# A nanobody on the strand and helix of a glycosyltransferase-like domain

The surface this nanobody covers on its target, a glycosyltransferase 2-like domain-containing protein, centers on a β-strand bearing both nonpolar and basic side chains. To one side lies a helix presenting leucines and a glutamate, and to the other a patch of proline and aromatic residues. The binder's CDR3 runs along the strand, while CDR2 rests against the helix.

Target sequence: MMRKEAVSLSDISFVIPTNRQKIYTINSIPKECEVIISHEKPLGKARNDGIYRATRRWIILCDDDIRFSENFLGLLRELADEHAIIGLEAYYPSPFVIGRLMMFTKSAWLRIGKFDERAHGDETEWCIRAVEKGYKIIRLSRDCVYHYPHKKVKPKTEFGNLLYLLRKHPKFPLYVLKLIITKMRDSSYNEEYEG

Starting nanobody: QVQLVESGGGSVQAGGSLRLSCAASGVTDGIYQMGWFRQAPGKQREFVAAILKRSGITYYADSVKGRFTITRDNAKNTMYLQMDSLKPEDTAVYYCNARDLVYFSGGDDYWGQGTQVTVSS

Predicted structure:
């Protein structure tokens, strides 16, 4: 008998940090799911505010400009694990996930702690803390959701984000060094950052 | 140790079909997804298709949806990519992929060596 029952839609809170009035993502969220919108700033604070206000066991933290693909909830419900962080793989080789979509339990957020309340890099830093506390990372291809096209943004904060990670996690340099080496070897990843 | 070996690549005319195979060995319980990526000359490697190990749920890149089908034969530990209605833009080296959980001291993707697919006008 398989005891890993599918996650019910009524157990899910979607948390959408946004500075926009039109939130395209809502259009593809099932009605049974709770939806929490946060207009706080910076992005890390909006994430924490939305997760704090969420009432359901499972948190899906996501951007405001996506549409969920066919079988999307099936993918997440299949992979749901209270000891894992599920998310979309980065544009560059990385063991971590991007904040476009992440799934975890509210209890995981409580145990790992809040996102640092900054505009960039908070999700990567949070994932480092997660793995330090014994959580696993499950990466999905970005193709499991549709992301609406928008203007490319120059990644001028990427070096600052790497320095931030090194200062925050000097004892666990493996993930940070792997990320630095990857970005240095392929500068194209640094120029095509979206998100 | 996870090992992935692709086969079935080749040359076909536009509109044709090919079936790729990926024989897997050493697949552990941490592997939750198998899939296919491709890389055309001068381009970044891109996602093609994936299948979840436990349930068999599939998902596809938009560019191949409706034309490509990923399947798995658990008895043979083999994954397949049926490619129908092939176009010249499908020309690439195709890589089999197995995706492990990432944890503090381990976990990553595993890759085959690739198989060439060439689609002529």
């Amino acid at each position: 008998m398989m005891r890993k029952e599918a996650v019910s839609l009524s157990d899910i809170s979607f948390v959408i940090p946004t500075n926009r009035q039109k939130i395209y993502t809502i259009n593809s969220i099932p009605k049974e799911c709770e939806v929490i919108i946060s207009h706080e700033k910076p992005l890390g604070k909006a994430r924490n505010d939305g997760i704090y206000r969420a009432t359901r066991r499972w948190i899906i933290l996501c951007d405001d400009d996506i549409r969920f693909s066919e079988n999307f909830l099936g993918l997440l419900r299949e992979l749901a694990d209270e000891h894992a962080i599920i998310g979309l793989e980065a544009y560059y080789p990385s063991p971590f996930v991007i904040g476009r979509l992440m799934m975890f339990t509210k209890s995981a957020w409580l145990r790992i702690g809040k996102f640092d309340e900054r505009a960039h890099g908070d999700e990567t830093e949070w994932c480092i803390r997660a793995v330090e506390k014994g959580y696993k990372i499950i990466r999905l291809s970005r193709d499991c959701v549709y992301h609406y096209p928008h203007k490319k943004v120059k990644p001028k904060t990427e070096f600052g984000n790497l320095l931030y990670l090194l200062r925050k996690h000097p004892k666990f340099p493996l993930y940070v060094l792997k990320l630095i080496i990857t970005k240095m070897r392929d500068s194209s990843y640094n120029e095509e950052y979206e998100g | 140790q996870v090992q992935l070996v692709e086969s079935g690549g080749g040359s076909v005319q536009a509109g044709g079909s090919l079936r790729l195979s990926c024989a897997a060995s050493g697949v552990t319980d941490g592997i939750y997804q198998m899939g296919w990526f491709r890389q055309a000359p001068g381009k970044q490697r891109e996602f093609v298709a994936a299948i979840l190990k436990r349930s068999g749920i599939t998902y596809y890149a938009d560019s191949v949806k409706g034309r490509f089908t990923i399947t798995r034969d658990n008895a043979k530990n083999t994954m397949y990519l049926q490619m129908d209605s092939l176009k010249p833009e499908d020309t690439a080296v195709y890589y089999c992929n197995a995706r492990d959980l990432v944890y503090f001291s381990g976990g990553d993707d595993y890759w085959g060596q690739g198989t060439q697919v060439t689609v002529s006008s």

Residues are numbered sequentially along each chain, without an antibody numbering scheme. Every structure and every change in binding described here comes from computation, not measurement. Each design is built on, and compared with, the best one so far, called the incumbent. Substitutions always refer to the binder.

## The strand and its charged neighbors

The first design is Tyr32Asn/Val102Ile. In CDR1, Tyr32 lies against the target's Ile138 and hydrogen-bonds to the backbone of Arg139. In CDR3, Val102 contacts the target's Pro95, Ile137 and Arg139, and pairs backbone to backbone with Ile137. The two substitutions together are expected to weaken binding greatly. The complex cannot be modelled with confidence, and the starting design stands. Asparagine probably lacks the reach and surface of tyrosine, but this design cannot assign the loss to either change.

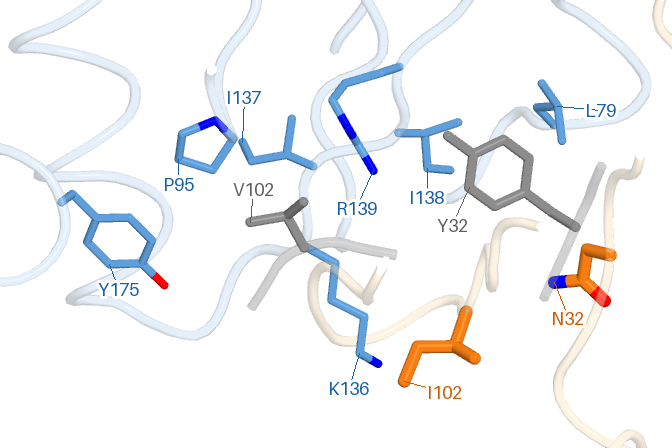
Tyr32Asn/Val102Ile laid onto the earlier design's pose near target Ile137, Ile138 and Arg139, with old side chains gray, new ones orange and target residues blue. The close-ups each come from a single predicted structure, whose polar contacts are dashed; only those that persist from model to model count as bonds in the text.

Asp108Gly removes a CDR3 side chain that forms a salt bridge with the target's Lys178. With this substitution, the binder is predicted to bind the target more avidly, and the design becomes the incumbent. Gly108 only grazes the target's Arg139, and the binder's Asp100 loses a backbone hydrogen bond to that arginine. These contacts do not explain the gain, though glycine may let the loop adopt a more comfortable conformation.

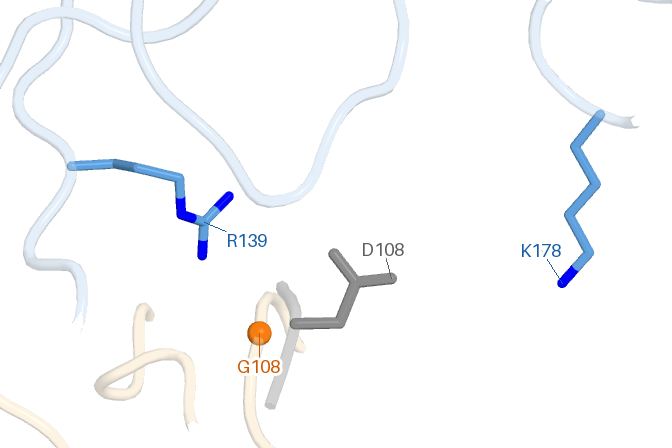
Asp108Gly, with target Arg139 and Lys178.

Next door, Asp109Glu lengthens by one methylene a side chain that is salt-bridged to the target's Arg139. The predicted call is a sharp reduction in binding, so Asp109 stays. No dependable arrangement of the complex emerges. Since the charge is unchanged, the position of the carboxylate probably matters as well as its presence.

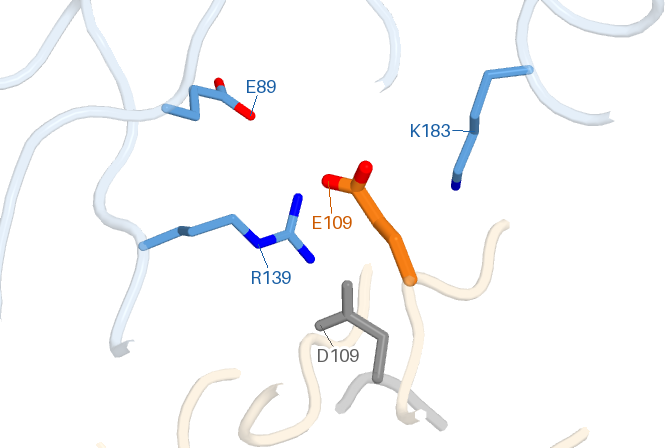
Asp109Glu, with target Glu89, Arg139 and Lys183.

## Nonpolar surfaces along the strand

Tyr59Trp enlarges a CDR2 ring that touches the target's Leu75, Ser141 and Cys144 and hydrogen-bonds to the backbone of Ser141. Where this substitution is made, predicted affinity falls steeply, and the incumbent holds. Trp59 contacts Asp143 and Cys144 but gives up Leu75 and Ser141, and the binder's Ile57 also leaves Leu75. The indole seems unable to reproduce the tyrosine's combination of fit and hydrogen bonding.

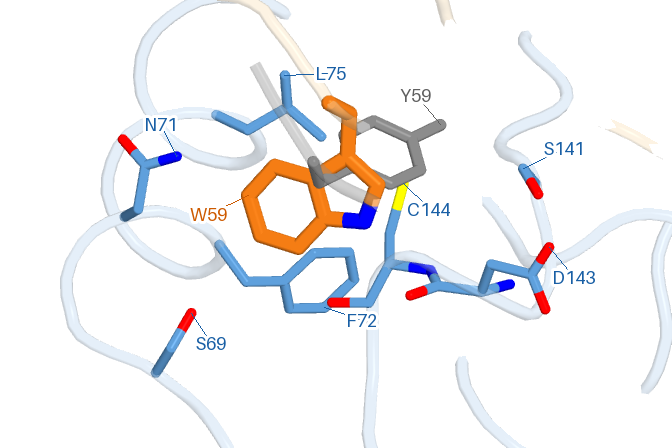
Tyr59Trp, with target residues including Leu75, Ser141, Asp143 and Cys144.

Leu101Val shortens a CDR3 side chain that lies over the target's Lys136 and Ile138. It is expected to improve binding, and it is carried forward. Val101 touches the same two residues, while the binder's Val102 loses contact with Arg139, so the contacts offer no clear explanation. Residues branched at the β-carbon favor an extended backbone, which may suit a segment that pairs with the target's strand.

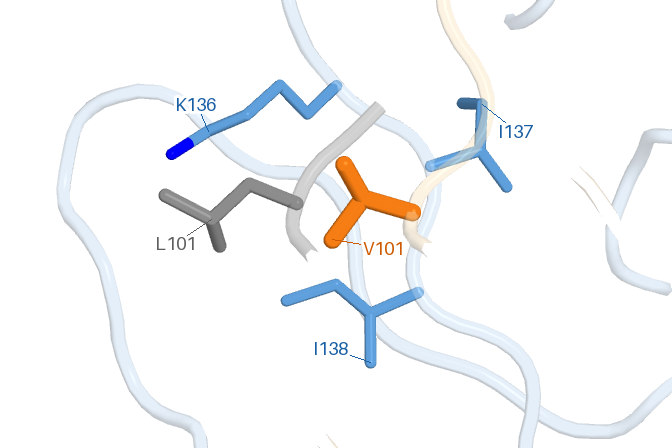
Leu101Val, with target Lys136, Ile137 and Ile138.

Tyr59Trp returns in this new background, where the tyrosine contacts the target's Leu75, Leu140, Ser141 and Cys144 and still hydrogen-bonds to Ser141. With tryptophan here, the binder is predicted to bind less avidly, and Tyr59 is retained. This time the indole keeps Leu75, Ser141 and Cys144 but misses Leu140, and neighboring CDR2 contacts with the helix are rearranged. Both tryptophan designs lack the hydrogen bond to the Ser141 backbone, which suggests that the tyrosine hydroxyl is valuable.

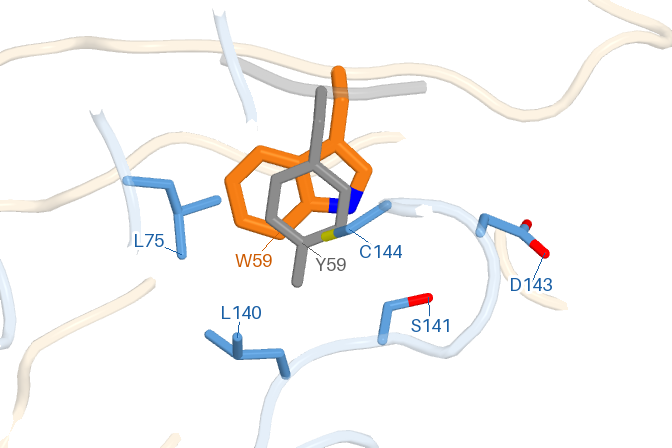
Tyr59Trp, with target Leu75, Leu140, Ser141 and Cys144.

Gly106Leu adds a side chain at a CDR3 position that has no persistent contact with the target. The computed verdict is reduced binding, and the glycine remains. Leu106 does reach the target's Pro95 and Tyr175, but the binder's Ser55 loses its backbone hydrogen bond to Glu78 on the helix. The added nonpolar contact may not repay the cost of restricting the loop or shifting the binder.

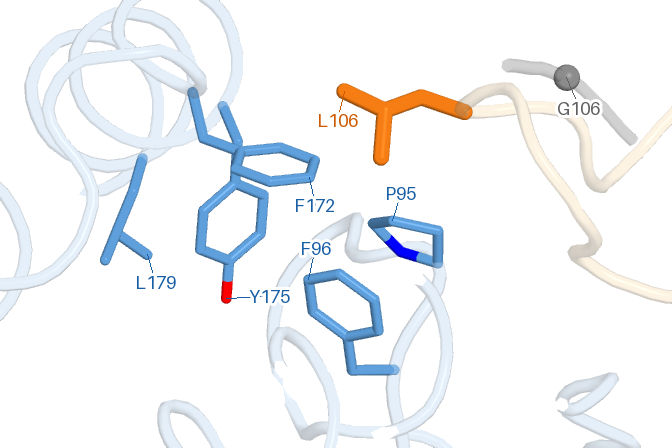
Gly106Leu, with target residues including Pro95, Phe96 and Tyr175.

## CDR2 and the helix face

Ile57Arg replaces a CDR2 residue whose contact in the incumbent is with the target's Leu75. Where arginine is introduced, modelled affinity climbs, giving a new incumbent. Arg57 lies along Asn71, Gly74 and Leu75, hydrogen-bonds to Asn71 and forms a salt bridge with Glu78. Arginine appears well matched to this mixed surface: its methylenes can cover the nonpolar part while its guanidinium group reaches polar partners.

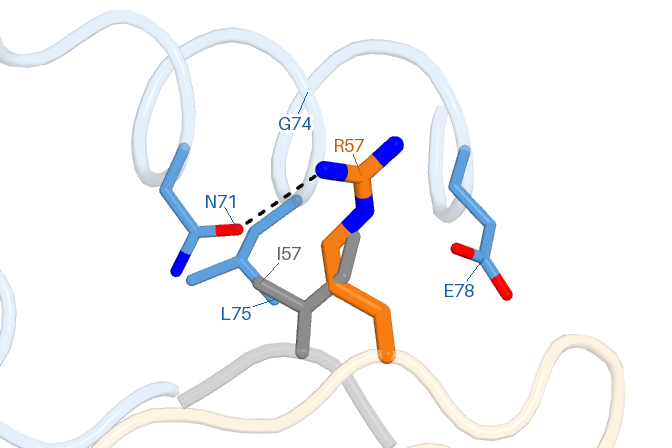
Ile57Arg, with target Asn71, Gly74, Leu75 and Glu78.

Arg57Gln puts a shorter, neutral side chain in place of the one spanning the target's Asn71 to Glu78. It is expected to weaken binding, and the arginine is kept. Gln57 touches only Leu75, much as isoleucine did, and the binder's Tyr59 loses its packing against Ser141. Polarity alone seems insufficient here, and the advantage probably lies in arginine's length and charge.

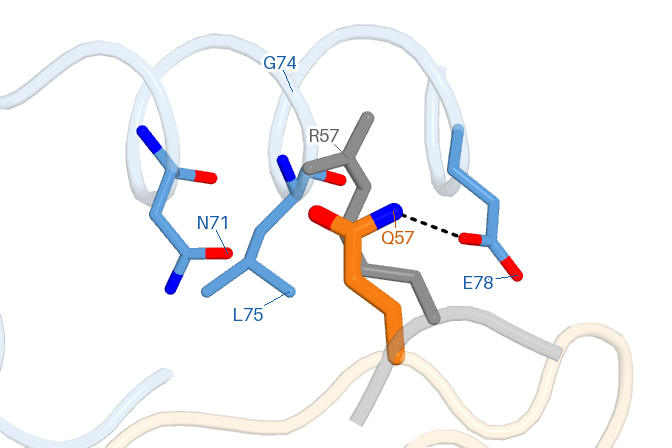
Arg57Gln, with target Asn71, Gly74, Leu75 and Glu78.

Leu52Gly/Asp109Glu alters two regions at once. Leu52, in CDR2, rests on the target's Leu75, Glu78 and Leu79, and Asp109 pairs with Arg139. With both changes, the binder is predicted to bind far less avidly, and neither is adopted. The model yields no trustworthy placement. Removing the leucine could leave a gap over the helix, but Asp109Glu alone already carries a large predicted penalty, so little can be inferred about Gly52.

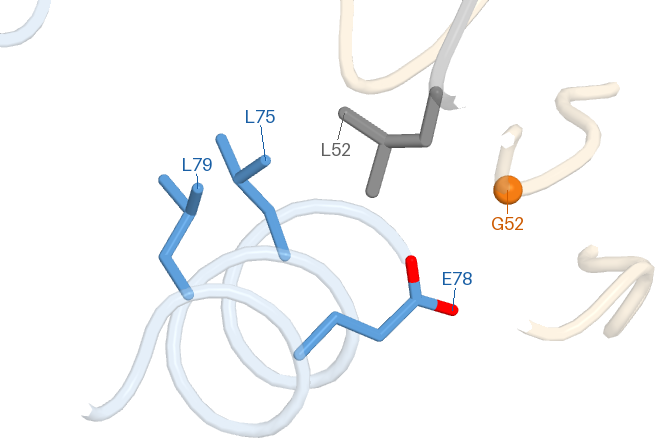
Leu52Gly, with target Leu75, Glu78 and Leu79.

Leu52His/Val101Trp places rings at two aliphatic positions, one facing the target's Leu75, Glu78 and Leu79, the other its Lys136 and Ile138. The predicted call is much poorer binding, leaving the incumbent unchanged. His52 keeps the two leucines but not Glu78, and Trp101 touches the same residues as valine. Elsewhere, contacts shift: the binder's Tyr32 leaves Leu79, and Tyr59 trades Leu140 for Asn71. Either ring could be nudging the binder out of position, and their effects cannot be separated.

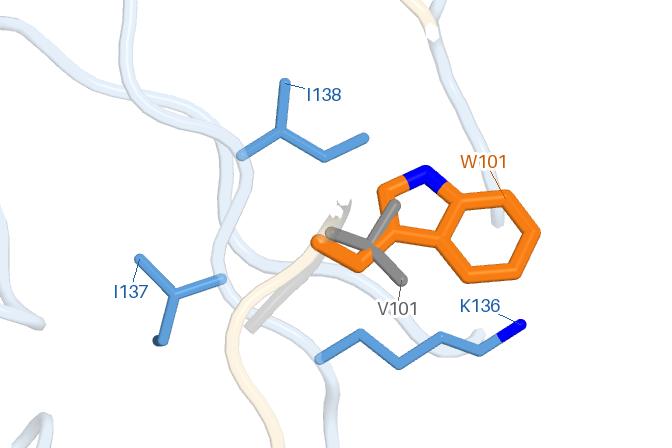
Val101Trp, with target Lys136, Ile137 and Ile138.

## CDR3 around the target's Arg139

Arg99Trp replaces a CDR3 residue that forms a salt bridge with the target's Glu89 and lies against Arg139 despite their like charges. Where this substitution is made, predicted affinity drops severely, and Arg99 stays. No reliable complex is obtained. The binder's Arg99 and Asp109 appear to form a charge network with the target's Glu89 and Arg139, which a bulky neutral ring would probably disrupt.

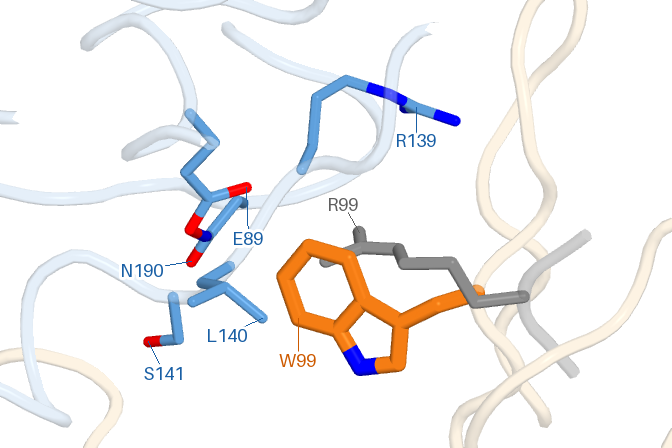
Arg99Trp, with target residues including Glu89 and Arg139.

In Val102Ile/Tyr103Asp, the outgoing valine contacts the target's Pro95 and Ile137 and shares a backbone hydrogen bond with the latter, while the tyrosine only brushes Val131 and Tyr135. The pair is expected to improve binding, and both substitutions enter the incumbent. Ile102 preserves the backbone bond and contacts Phe96, Ile137, Arg139 and Leu179. Asp103 stays peripheral, close to Lys136, and the binder's Asp100 regains its backbone bond to Arg139. Fuller nonpolar packing is a plausible reason, although neither change is tested alone. Isoleucine's fit here also hints that Tyr32Asn was the main difficulty in the first design.

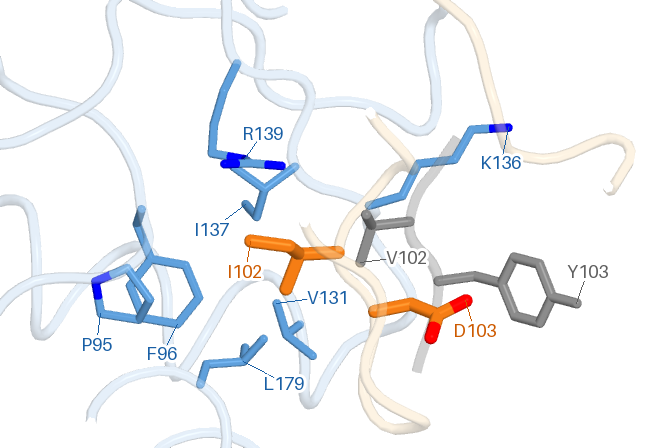
Val102Ile/Tyr103Asp, with target residues including Phe96, Lys136, Ile137 and Leu179.

Ile102Thr puts a smaller, polar side chain among the target's Phe96, Ile137, Arg139 and Leu179. With threonine, the binder is predicted to bind less avidly, so isoleucine is retained. Thr102 keeps the backbone bond but touches only Pro95 and Ile137. A new salt bridge from the binder's Asp103 to Lys136 and new contacts from Phe104 to Pro95 and Phe96 apparently do not compensate. This site seems to need nonpolar bulk as well as β-branching.

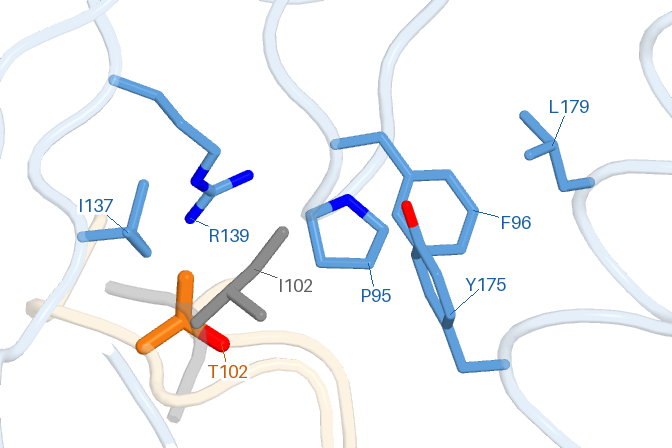
Ile102Thr, with target residues including Pro95, Phe96, Ile137 and Leu179.

## The helix leucines and the charged cluster

Leu52Val/Phe104Asp trims the side chain resting on the target's Leu75, Glu78 and Leu79, and replaces a CDR3 ring that only skims Val131 and Tyr175. The computed verdict is essentially no change in binding, and the incumbent keeps its place. Val52 makes only light contact with the two leucines, and Asp104 is as marginal as the phenylalanine was. Both changes may be tolerated, or one may offset the other.

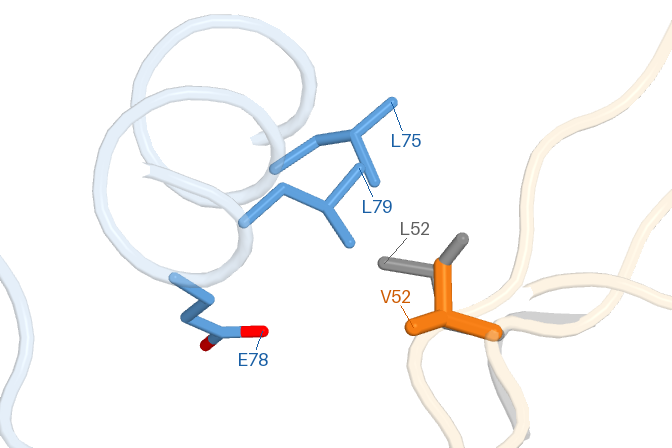
Leu52Val, with target Leu75, Glu78 and Leu79.

Leu52Lys brings a positive charge to the same position over the target's Leu75, Glu78 and Leu79. Where it is made, modelled affinity plunges, and the leucine stays. The binder can no longer be placed with any certainty. Although Glu78 is nearby, lysine would probably have to bury its charge against the two leucines. Together with the valine design, this suggests that nonpolar character matters more here than exact size.

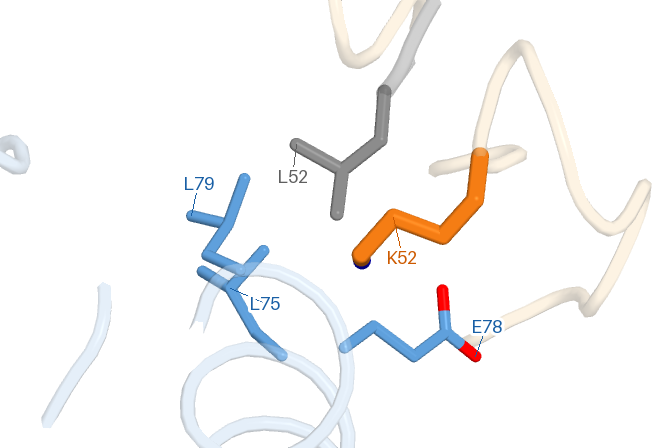
Leu52Lys, with target Leu75, Glu78 and Leu79.

Asp109Asn neutralizes a side chain that is salt-bridged to the target's Arg139 but also close to the like-charged Glu89. It is expected to weaken binding greatly, and it is not adopted. Again no convincing complex forms. Any relief of repulsion seems outweighed by the lost salt bridge. Glutamate keeps the charge and asparagine the size, yet both carry large predicted losses, so the position probably requires both properties.

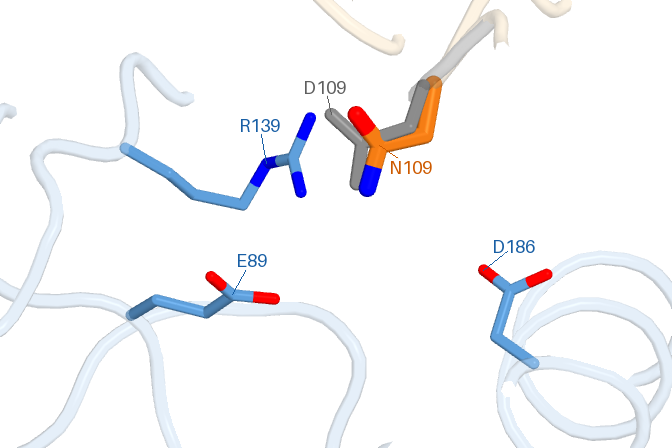
Asp109Asn laid onto the earlier design's pose, with target Glu89, Arg139 and Asp186.

## The assembled interface

The best design overall carries Ile57Arg/Leu101Val/Val102Ile/Tyr103Asp/Asp108Gly. It is predicted to bind far better than the starting nanobody, and its interface is modelled with confidence.

Final nanobody: QVQLVESGGGSVQAGGSLRLSCAASGVTDGIYQMGWFRQAPGKQREFVAAILKRSGRTYYADSVKGRFTITRDNAKNTMYLQMDSLKPEDTAVYYCNARDVIDFSGGGDYWGQGTQVTVSS

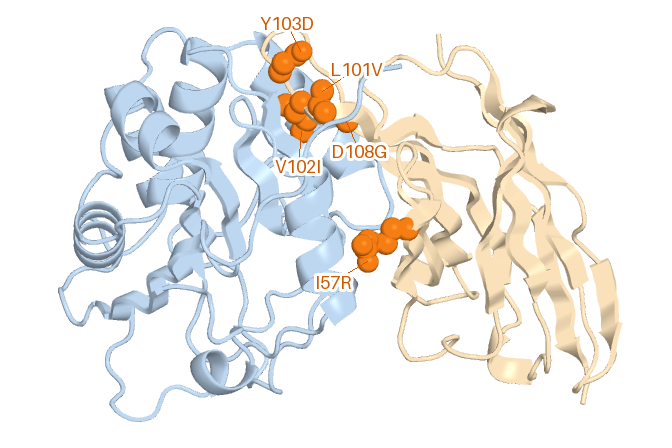
The whole final complex, with the target pale blue, the binder pale orange and the side chains that differ from the start as orange spheres.

## What this target wants from a binder

Along the target's strand, the predictions favor backbone pairing with Ile137, with a compact valine at binder position 101 and an isoleucine at 102 reaching Phe96 and Leu179. They favor Arg99 and Asp109 opposite the target's Glu89 and Arg139. The binder's Tyr32, which covers Ile138 and bonds to the Arg139 backbone, also looks worth keeping, although it is never changed alone.

On the helix side, they favor an aliphatic residue at binder position 52 over Leu75 and Leu79, arginine at 57 to link Asn71 and Glu78, and tyrosine at 59 to bond with the Ser141 backbone. Glycine is preferred to the alternatives tried at 106 and 108, while the peripheral positions 103 and 104 seem able to accept aspartate.

The predictions disfavor tryptophan at 59 or 99, lysine at 52, glutamine at 57, threonine at 102, and even conservative replacements of Asp109. An added contact does not by itself raise predicted affinity on this surface, where the favored side chains appear to match their site in length, shape and charge.